Designing a minibinder against a MerR family transcriptional regulator

The target is a MerR family transcriptional regulator from Corynebacterium durum.

Target sequence: MASSEHYSIKQVSEMSGLPPSTLRYYESIGIIPVISRDSSSKQRVYSEDDLGFIKNVACLYGLGLSITDMREYLTNMAGATPVHAHNQVALLQRQAETLEEEAALLESRRRYVAAKVAYWQAVEAGDQETLASADEESRRRSADLRQAIHTMSKRKDNEDSDI

Starting binder sequence: MTPREEYEQTRREFAEAGARLGEAFAEAERLGDDSPETMERLRRLMRDFAEAYVRYTRARERLRAA

Predicted starting complex, target first:
């Protein structure tokens, strides 16, 4: 039953969800192990073990971890001490905060779009009473959206300053 | 070697590979070193890490099945 399956980069991309460019990049910077090449075509030949490891990396990619955080996560994963476990918790808690902020931004966008839909529906209908309330709601959601954008911009500036 | 012994050995080997890779990552980032030599070293250490991970996960599965 054991398969000596070999996969192309396209197949690994489809199975892992990582774009081919990301697979190449992660290999070049040591996030993914060096992949064997076919002696004739020189194309990458991924083993079943390669695919299994890459699927773990794909999960980290999907969480939105930075390269620095991926490296930290992978090396802490190998550690067996309470300190390594503490570091993993701290890393994931930081990422959870980032994801919460992203969810808030997405929600602000959804609310703003909904308010604009209601506004323009009132214009279309000639409904002056609804228009006044829809305009007020639109202004409120615009302020919420600008605040959410500011919060995400401040986070991005902090990440860039660490470079 | 018993499943438990194999698990414990592969766990130690995985932890050692992780420590080496982690030190290399930290050093490269601290120095801003992206030279071809450093990148090649990171790639070799990552290969060792991935191989150790595979051996560890297989040993863990065998222990669980026992």
């Amino acid at each position: 039953m054991a398969s000596s399956e070999h996969y192309s980069i396209k197949q690994v991309s489809e199975m892992s969800g990582l774009p081919p460019s990301t697979l190449r990049y992660y290999e070049s910077i040591g996030i993914i192990p060096v992949i064997s090449r076919d002696s004739s075509s020189k194309q990458r030949v991924y083993s079943e073990d390669d695919l299994g490891f890459i699927k773990n990396v794909a999960c980290l990619y999907g969480l939105g971890l930075s390269i620095t955080d991926m490296r930290e996560y992978l090396t802490n994963m190998a550690g067996a001490t309470p300190v390594h476990a503490h570091n993993q918790v701290a890393l994931l808690q930081r990422q959870a905060e980032t994801l919460e902020e992203e969810a808030a931004l997405l929600e602000s966008r959804r609310r703003y779009v909904a308010a604009k839909v209601a506004y323009w529906q009132a214009v279309e209908a000639g409904d002056q009473e609804t228009l006044a309330s829809a305009d007020e709601e639109s202004r409120r959601r615009s302020a919420d959206l600008r605040q959410a954008i500011h919060t995400m911009s401040k986070r991005k500036d902090n990440e860039d300053s660490d470079i | 070697m018993t499943p438990r012994e194999e698990y414990e050995q592969t766990r130690r080997e995985f932890a050692e590979a992780g420590a080496r890779l982690g030190e290399a990552f930290a050093e490269a980032e601290r120095l801003g070193d992206d030279s071809p030599e450093t990148m090649e070293r990171l790639r070799r250490l990552m290969r060792d890490f991935a191989e150790a991970y595979v051996r560890y996960t297989r040993a863990r599965e065998r222990l669980r099945a026992a």

All structures and binding effects described here are computed predictions, not experimental measurements.

1. Problem: What does M46→T, in the binder's second helix, do to the starting design? Solution: It is predicted to diminish binding, so the start remains the reference. M46 lies against target loop residues G30 to P33 and reaches target F53. Threonine adds a hydrogen bond to the G30 backbone but loses I31 and F53, and binder Y53 also leaves F53. Here the lost packing probably outweighs the new bond.

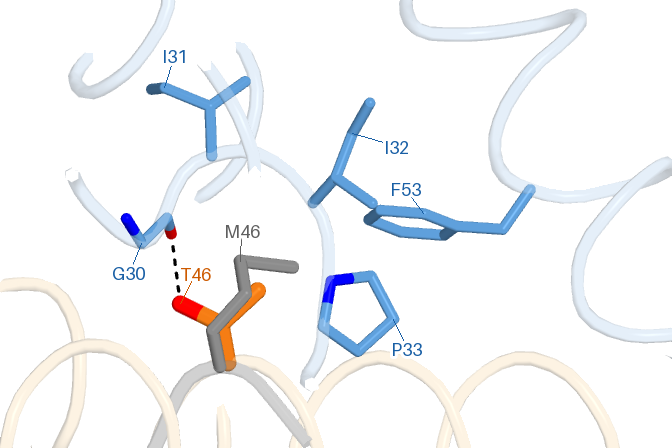
M46→T, with the old side chain in gray, the new one in orange, and target G30 to P33 and F53 in blue. Each close-up shows one of several predicted models, with close polar atoms joined by dashes; the text counts only contacts that most of the models share.

2. Problem: How does M39→L in helix 2 fare? Solution: The variant is predicted to bind better and becomes the reference. Both side chains only graze target S28 and I29, so the benefit may be indirect: binder R47 now rests on target P33, hydrogen-bonds to the V34 backbone and forms a salt bridge with D50.

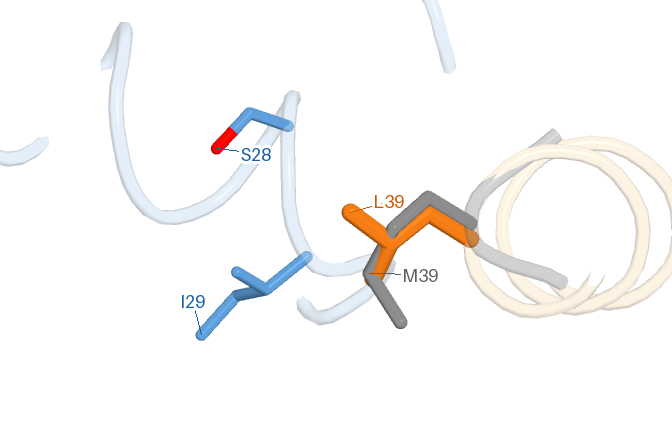
M39→L beside target S28 and I29.

3. Problem: What follows from F14→M + G18→N + R47→K + V54→K, across helices 1 and 2? Solution: Predicted binding is far worse. In the reference, F14 contacts target M77 and A78, G18 skims target T75 and A78, R47 pairs with target D50, and V54 meets target D49. The variant cannot be placed reliably, so its contacts offer no explanation.

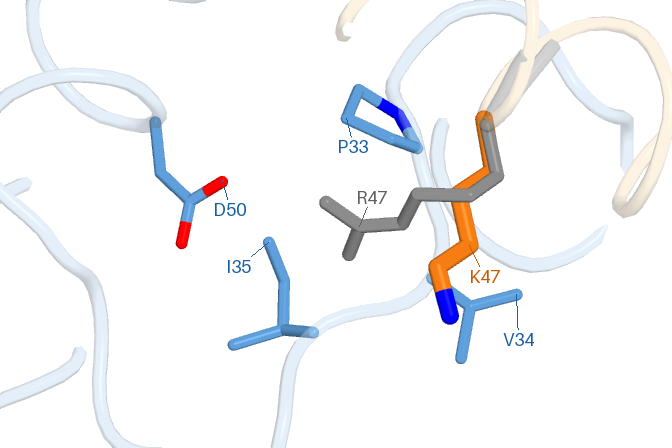
R47→K overlaid on the reference pose, near target P33, V34 and D50.

4. Problem: What about R11→H + F14→V + R43→G + F49→A, also spanning both helices? Solution: The set is predicted to diminish binding greatly. H11 and G43 find new backbone hydrogen bonds, to target A80 and V34 respectively. However, V14 loses target M77, and A49 gives up the ring's contacts with target F53, L74 and M77. Lost aromatic packing is a plausible cause, though no mutation is isolated.

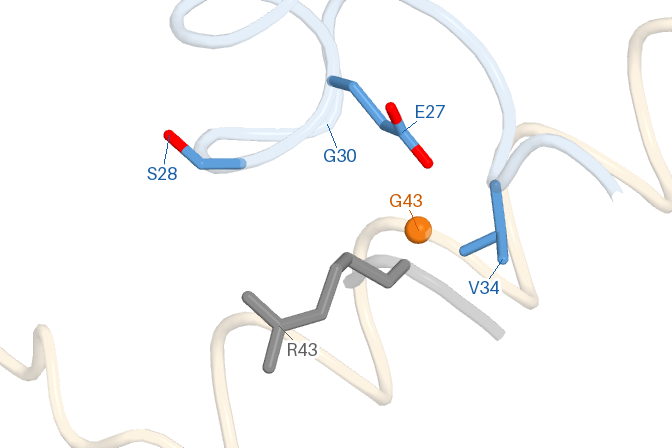
R43→G with target E27, S28, G30 and V34.

5. Problem: Does A50→I in helix 2 change binding? Solution: The variant is predicted to bind worse. Isoleucine touches target P33 and F53 just as alanine does, so the contacts leave this unexplained. A branched side chain may be too bulky here.

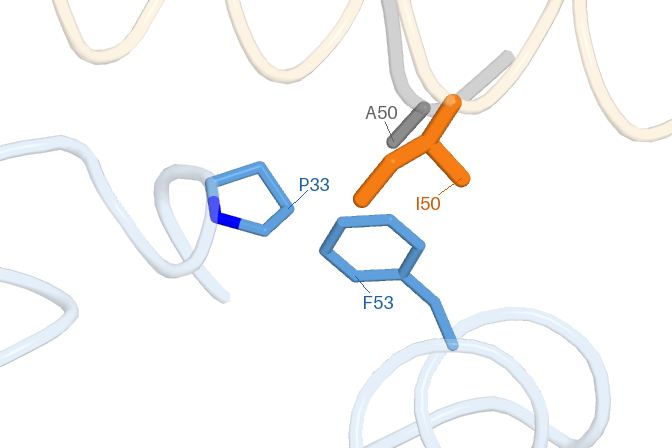
A50→I against target P33 and F53.

6. Problem: What is the effect of F14→H in helix 1? Solution: It is predicted to diminish binding sharply. F14 sits against target M77 and A78, whereas the histidine variant has no dependable placement. This nonpolar patch probably suits phenylalanine better than a smaller, polar ring.

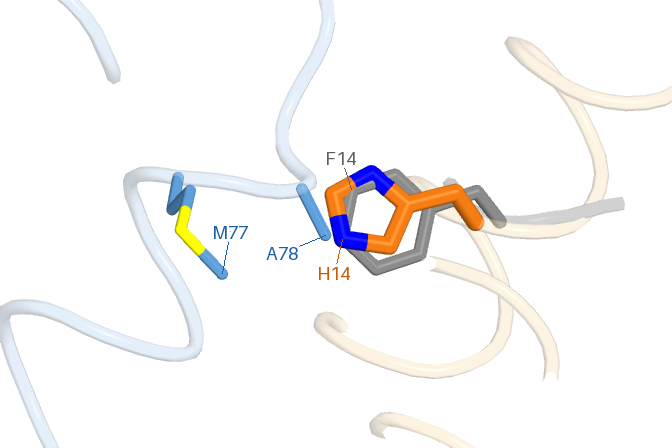
F14→H overlaid on the reference pose, beside target M77 and A78.

7. Problem: How does F25→W in helix 1 compare with the reference? Solution: It is predicted to boost binding and is carried forward. The larger ring keeps target R71 and trades T75 for L74, plausibly a better hydrophobic partner. Nearby, binder E29 gains a hydrogen bond to target T68 and loses its salt bridge with R71.

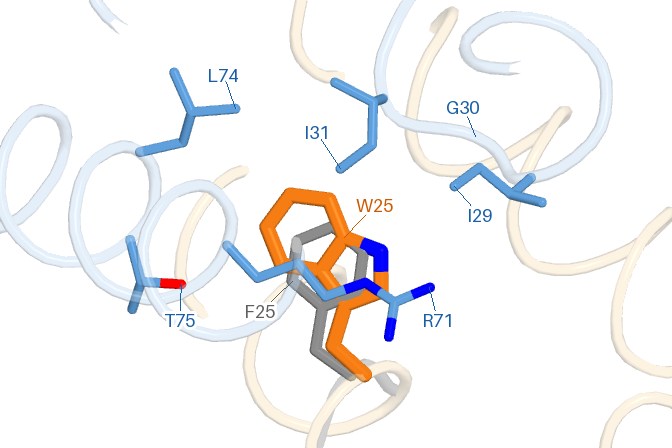
F25→W among target I31, R71, L74 and T75.

8. Problem: What does M46→T do with binder L39 and W25 in place? Solution: This variant is predicted to bind far worse. Threonine again hydrogen-bonds to the backbone of target G30 while losing I31 and F53, apparently a poor exchange in this setting.

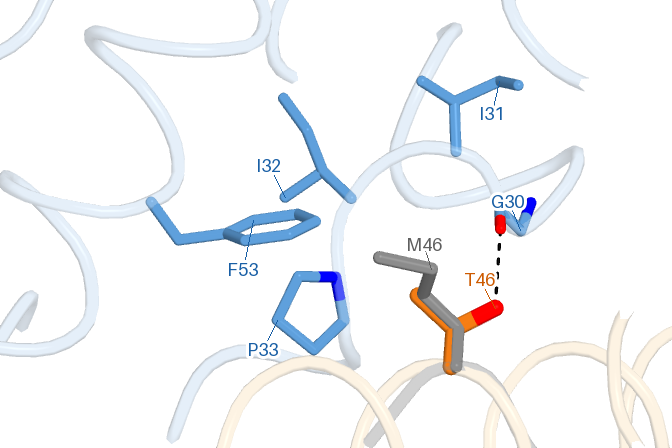
M46→T beside target G30 to P33 and F53.

9. Problem: What happens with M46→L at the same position? Solution: Binding is predicted to be much worse. Leucine keeps the target loop from G30 to P33 but misses F53. Binder W25 also leaves target L74, and hydrogen bonds to target T68 and S28 disappear. Hydrophobic character alone seems insufficient to replace methionine.

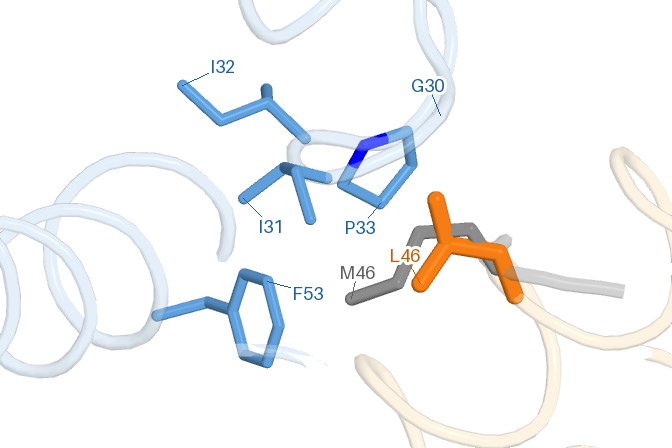
M46→L with target G30 to P33 and F53.

10. Problem: How does L42→I + M46→T + D48→P + V54→A, all in helix 2, turn out? Solution: The combination is predicted to bind better and becomes the reference. Like their predecessors, I42 grazes target I29 and G30, P48 has no lasting target contact, and A54 meets target D49. T46 makes the same exchange as before, while binder E29 regains its salt bridge with target R71. Since T46 alone is unfavorable, its companions presumably compensate, perhaps through proline bending the helix, but the contacts do not show how.

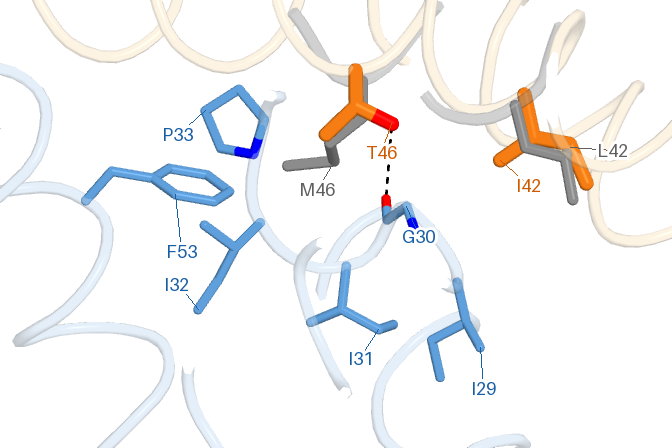
M46→T + L42→I near target I29 to P33 and F53.

11. Problem: What comes of F14→S + R43→E + R47→V + R58→Y, across both helices? Solution: The variant is predicted to bind far worse, and its position on the target is uncertain. It removes the F14 ring and the arginines that bond to target S28, D50 and D49. Losing both hydrophobic packing and positive charge opposite acidic residues could account for this.

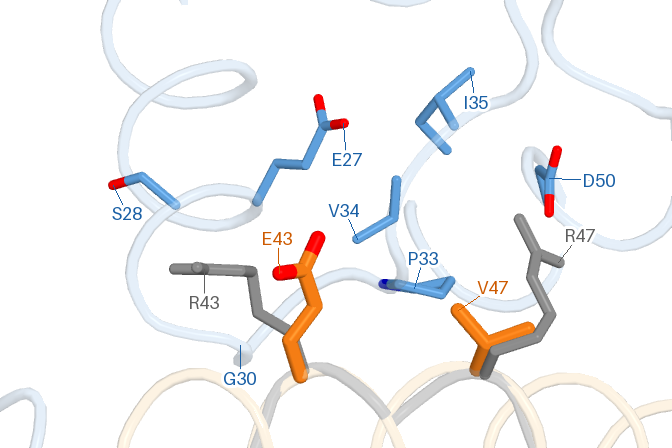
R43→E + R47→V overlaid on the reference pose, near target S28, P33, V34 and D50.

12. Problem: Where does G18→A + I42→V + R43→V + R58→V, involving both helices, lead? Solution: It is predicted to diminish binding substantially. A18 settles against target T75, and V42 remains peripheral. V43 loses the hydrogen bond to target S28, and V58 the salt bridge with target D49. Binder W25 and E29 shed contacts too, so several losses may contribute.

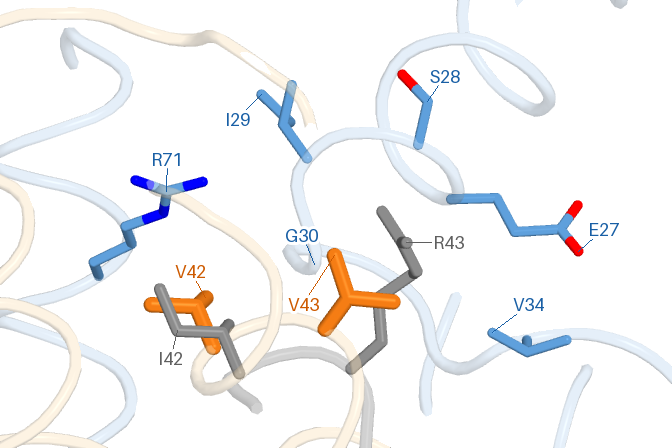
R43→V + I42→V with target S28, I29, G30, V34 and R71.

13. Problem: What does R43→L in helix 2 do by itself? Solution: Predicted binding is about the same, and the reference stays. Leucine gives up the backbone bond to target S28 and the contact with V34, only brushing E27 to G30, while binder L39 settles onto target I29. The arginine therefore appears replaceable.

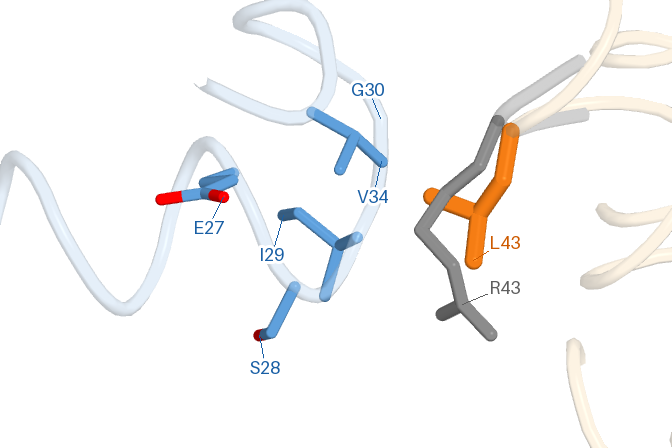
R43→L beside target E27 to G30 and V34.

14. Problem: How does F14→R + L39→S + F49→Y + A54→I, spread over both helices, perform? Solution: It is predicted to bind much worse. R14 and Y49 hydrogen-bond to the target backbone at M77 and L74, and I54 adds contact with target G52 and F53. Meanwhile S39 loses touch with the target, and binder E29 releases target T68 and R71. Polar groups on a hydrophobic patch may cost more than their bonds return, though the mutations' effects cannot be separated.

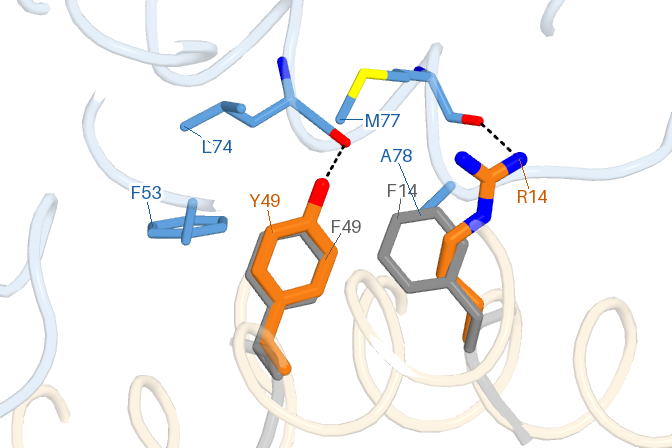
F49→Y + F14→R against target F53, L74, M77 and A78.

15. Problem: What results from E29→Q in helix 1? Solution: Binding is predicted to be essentially unchanged, so the reference keeps E29. Neutral glutamine loses the salt bridge with target R71 and scarcely reaches T68, suggesting that these contacts contribute little.

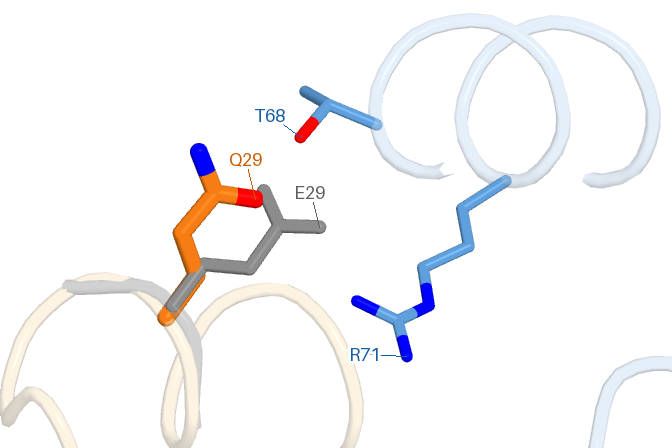
E29→Q near target T68 and R71.

16. Problem: How does F49→K in helix 2 affect binding? Solution: The variant is predicted to bind far worse. Lysine keeps target L74 and hydrogen-bonds to its backbone, but loses F53 and A78. A flexible, charged chain probably cannot cover this nonpolar surface as the ring does.

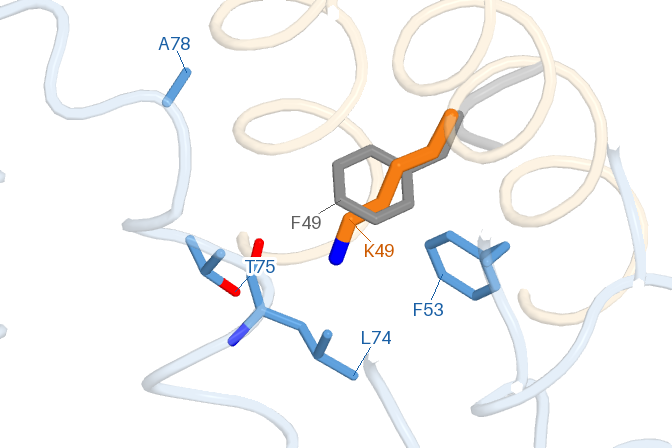
F49→K among target F53, L74, T75 and A78.

The best design overall is variant 10, which carries F25→W + M39→L + L42→I + M46→T + D48→P + V54→A. It is predicted to bind far better than the start, with a confidently modelled interface.

Final binder sequence: MTPREEYEQTRREFAEAGARLGEAWAEAERLGDDSPETLERIRRLTRPFAEAYARYTRARERLRAA

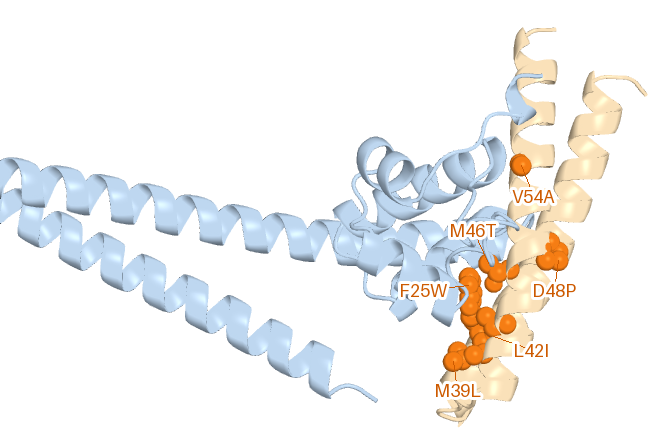
The final complex, with the target in pale blue, the binder in pale orange and side chains that differ from the start as orange spheres.

The predictions favor a binder with an aromatic face: F14 on target M77 and A78, F49 on target F53, L74 and A78, and W25 on target I31, R71 and L74. Binder Y53 also contacts this surface but is never varied. Small alanine is preferred to isoleucine at binder position 50, and leucine to methionine at 39. Binder R47 and R58 complement target D50 and D49 and seem worth keeping, although neither is mutated alone. R43 tolerates leucine, and E29 tolerates glutamine.

The predictions argue against polar or charged replacements for binder F14 and F49, and probably against smaller ones. At binder position 46, they prefer methionine to either single replacement, and favor threonine only together with I42, P48 and A54.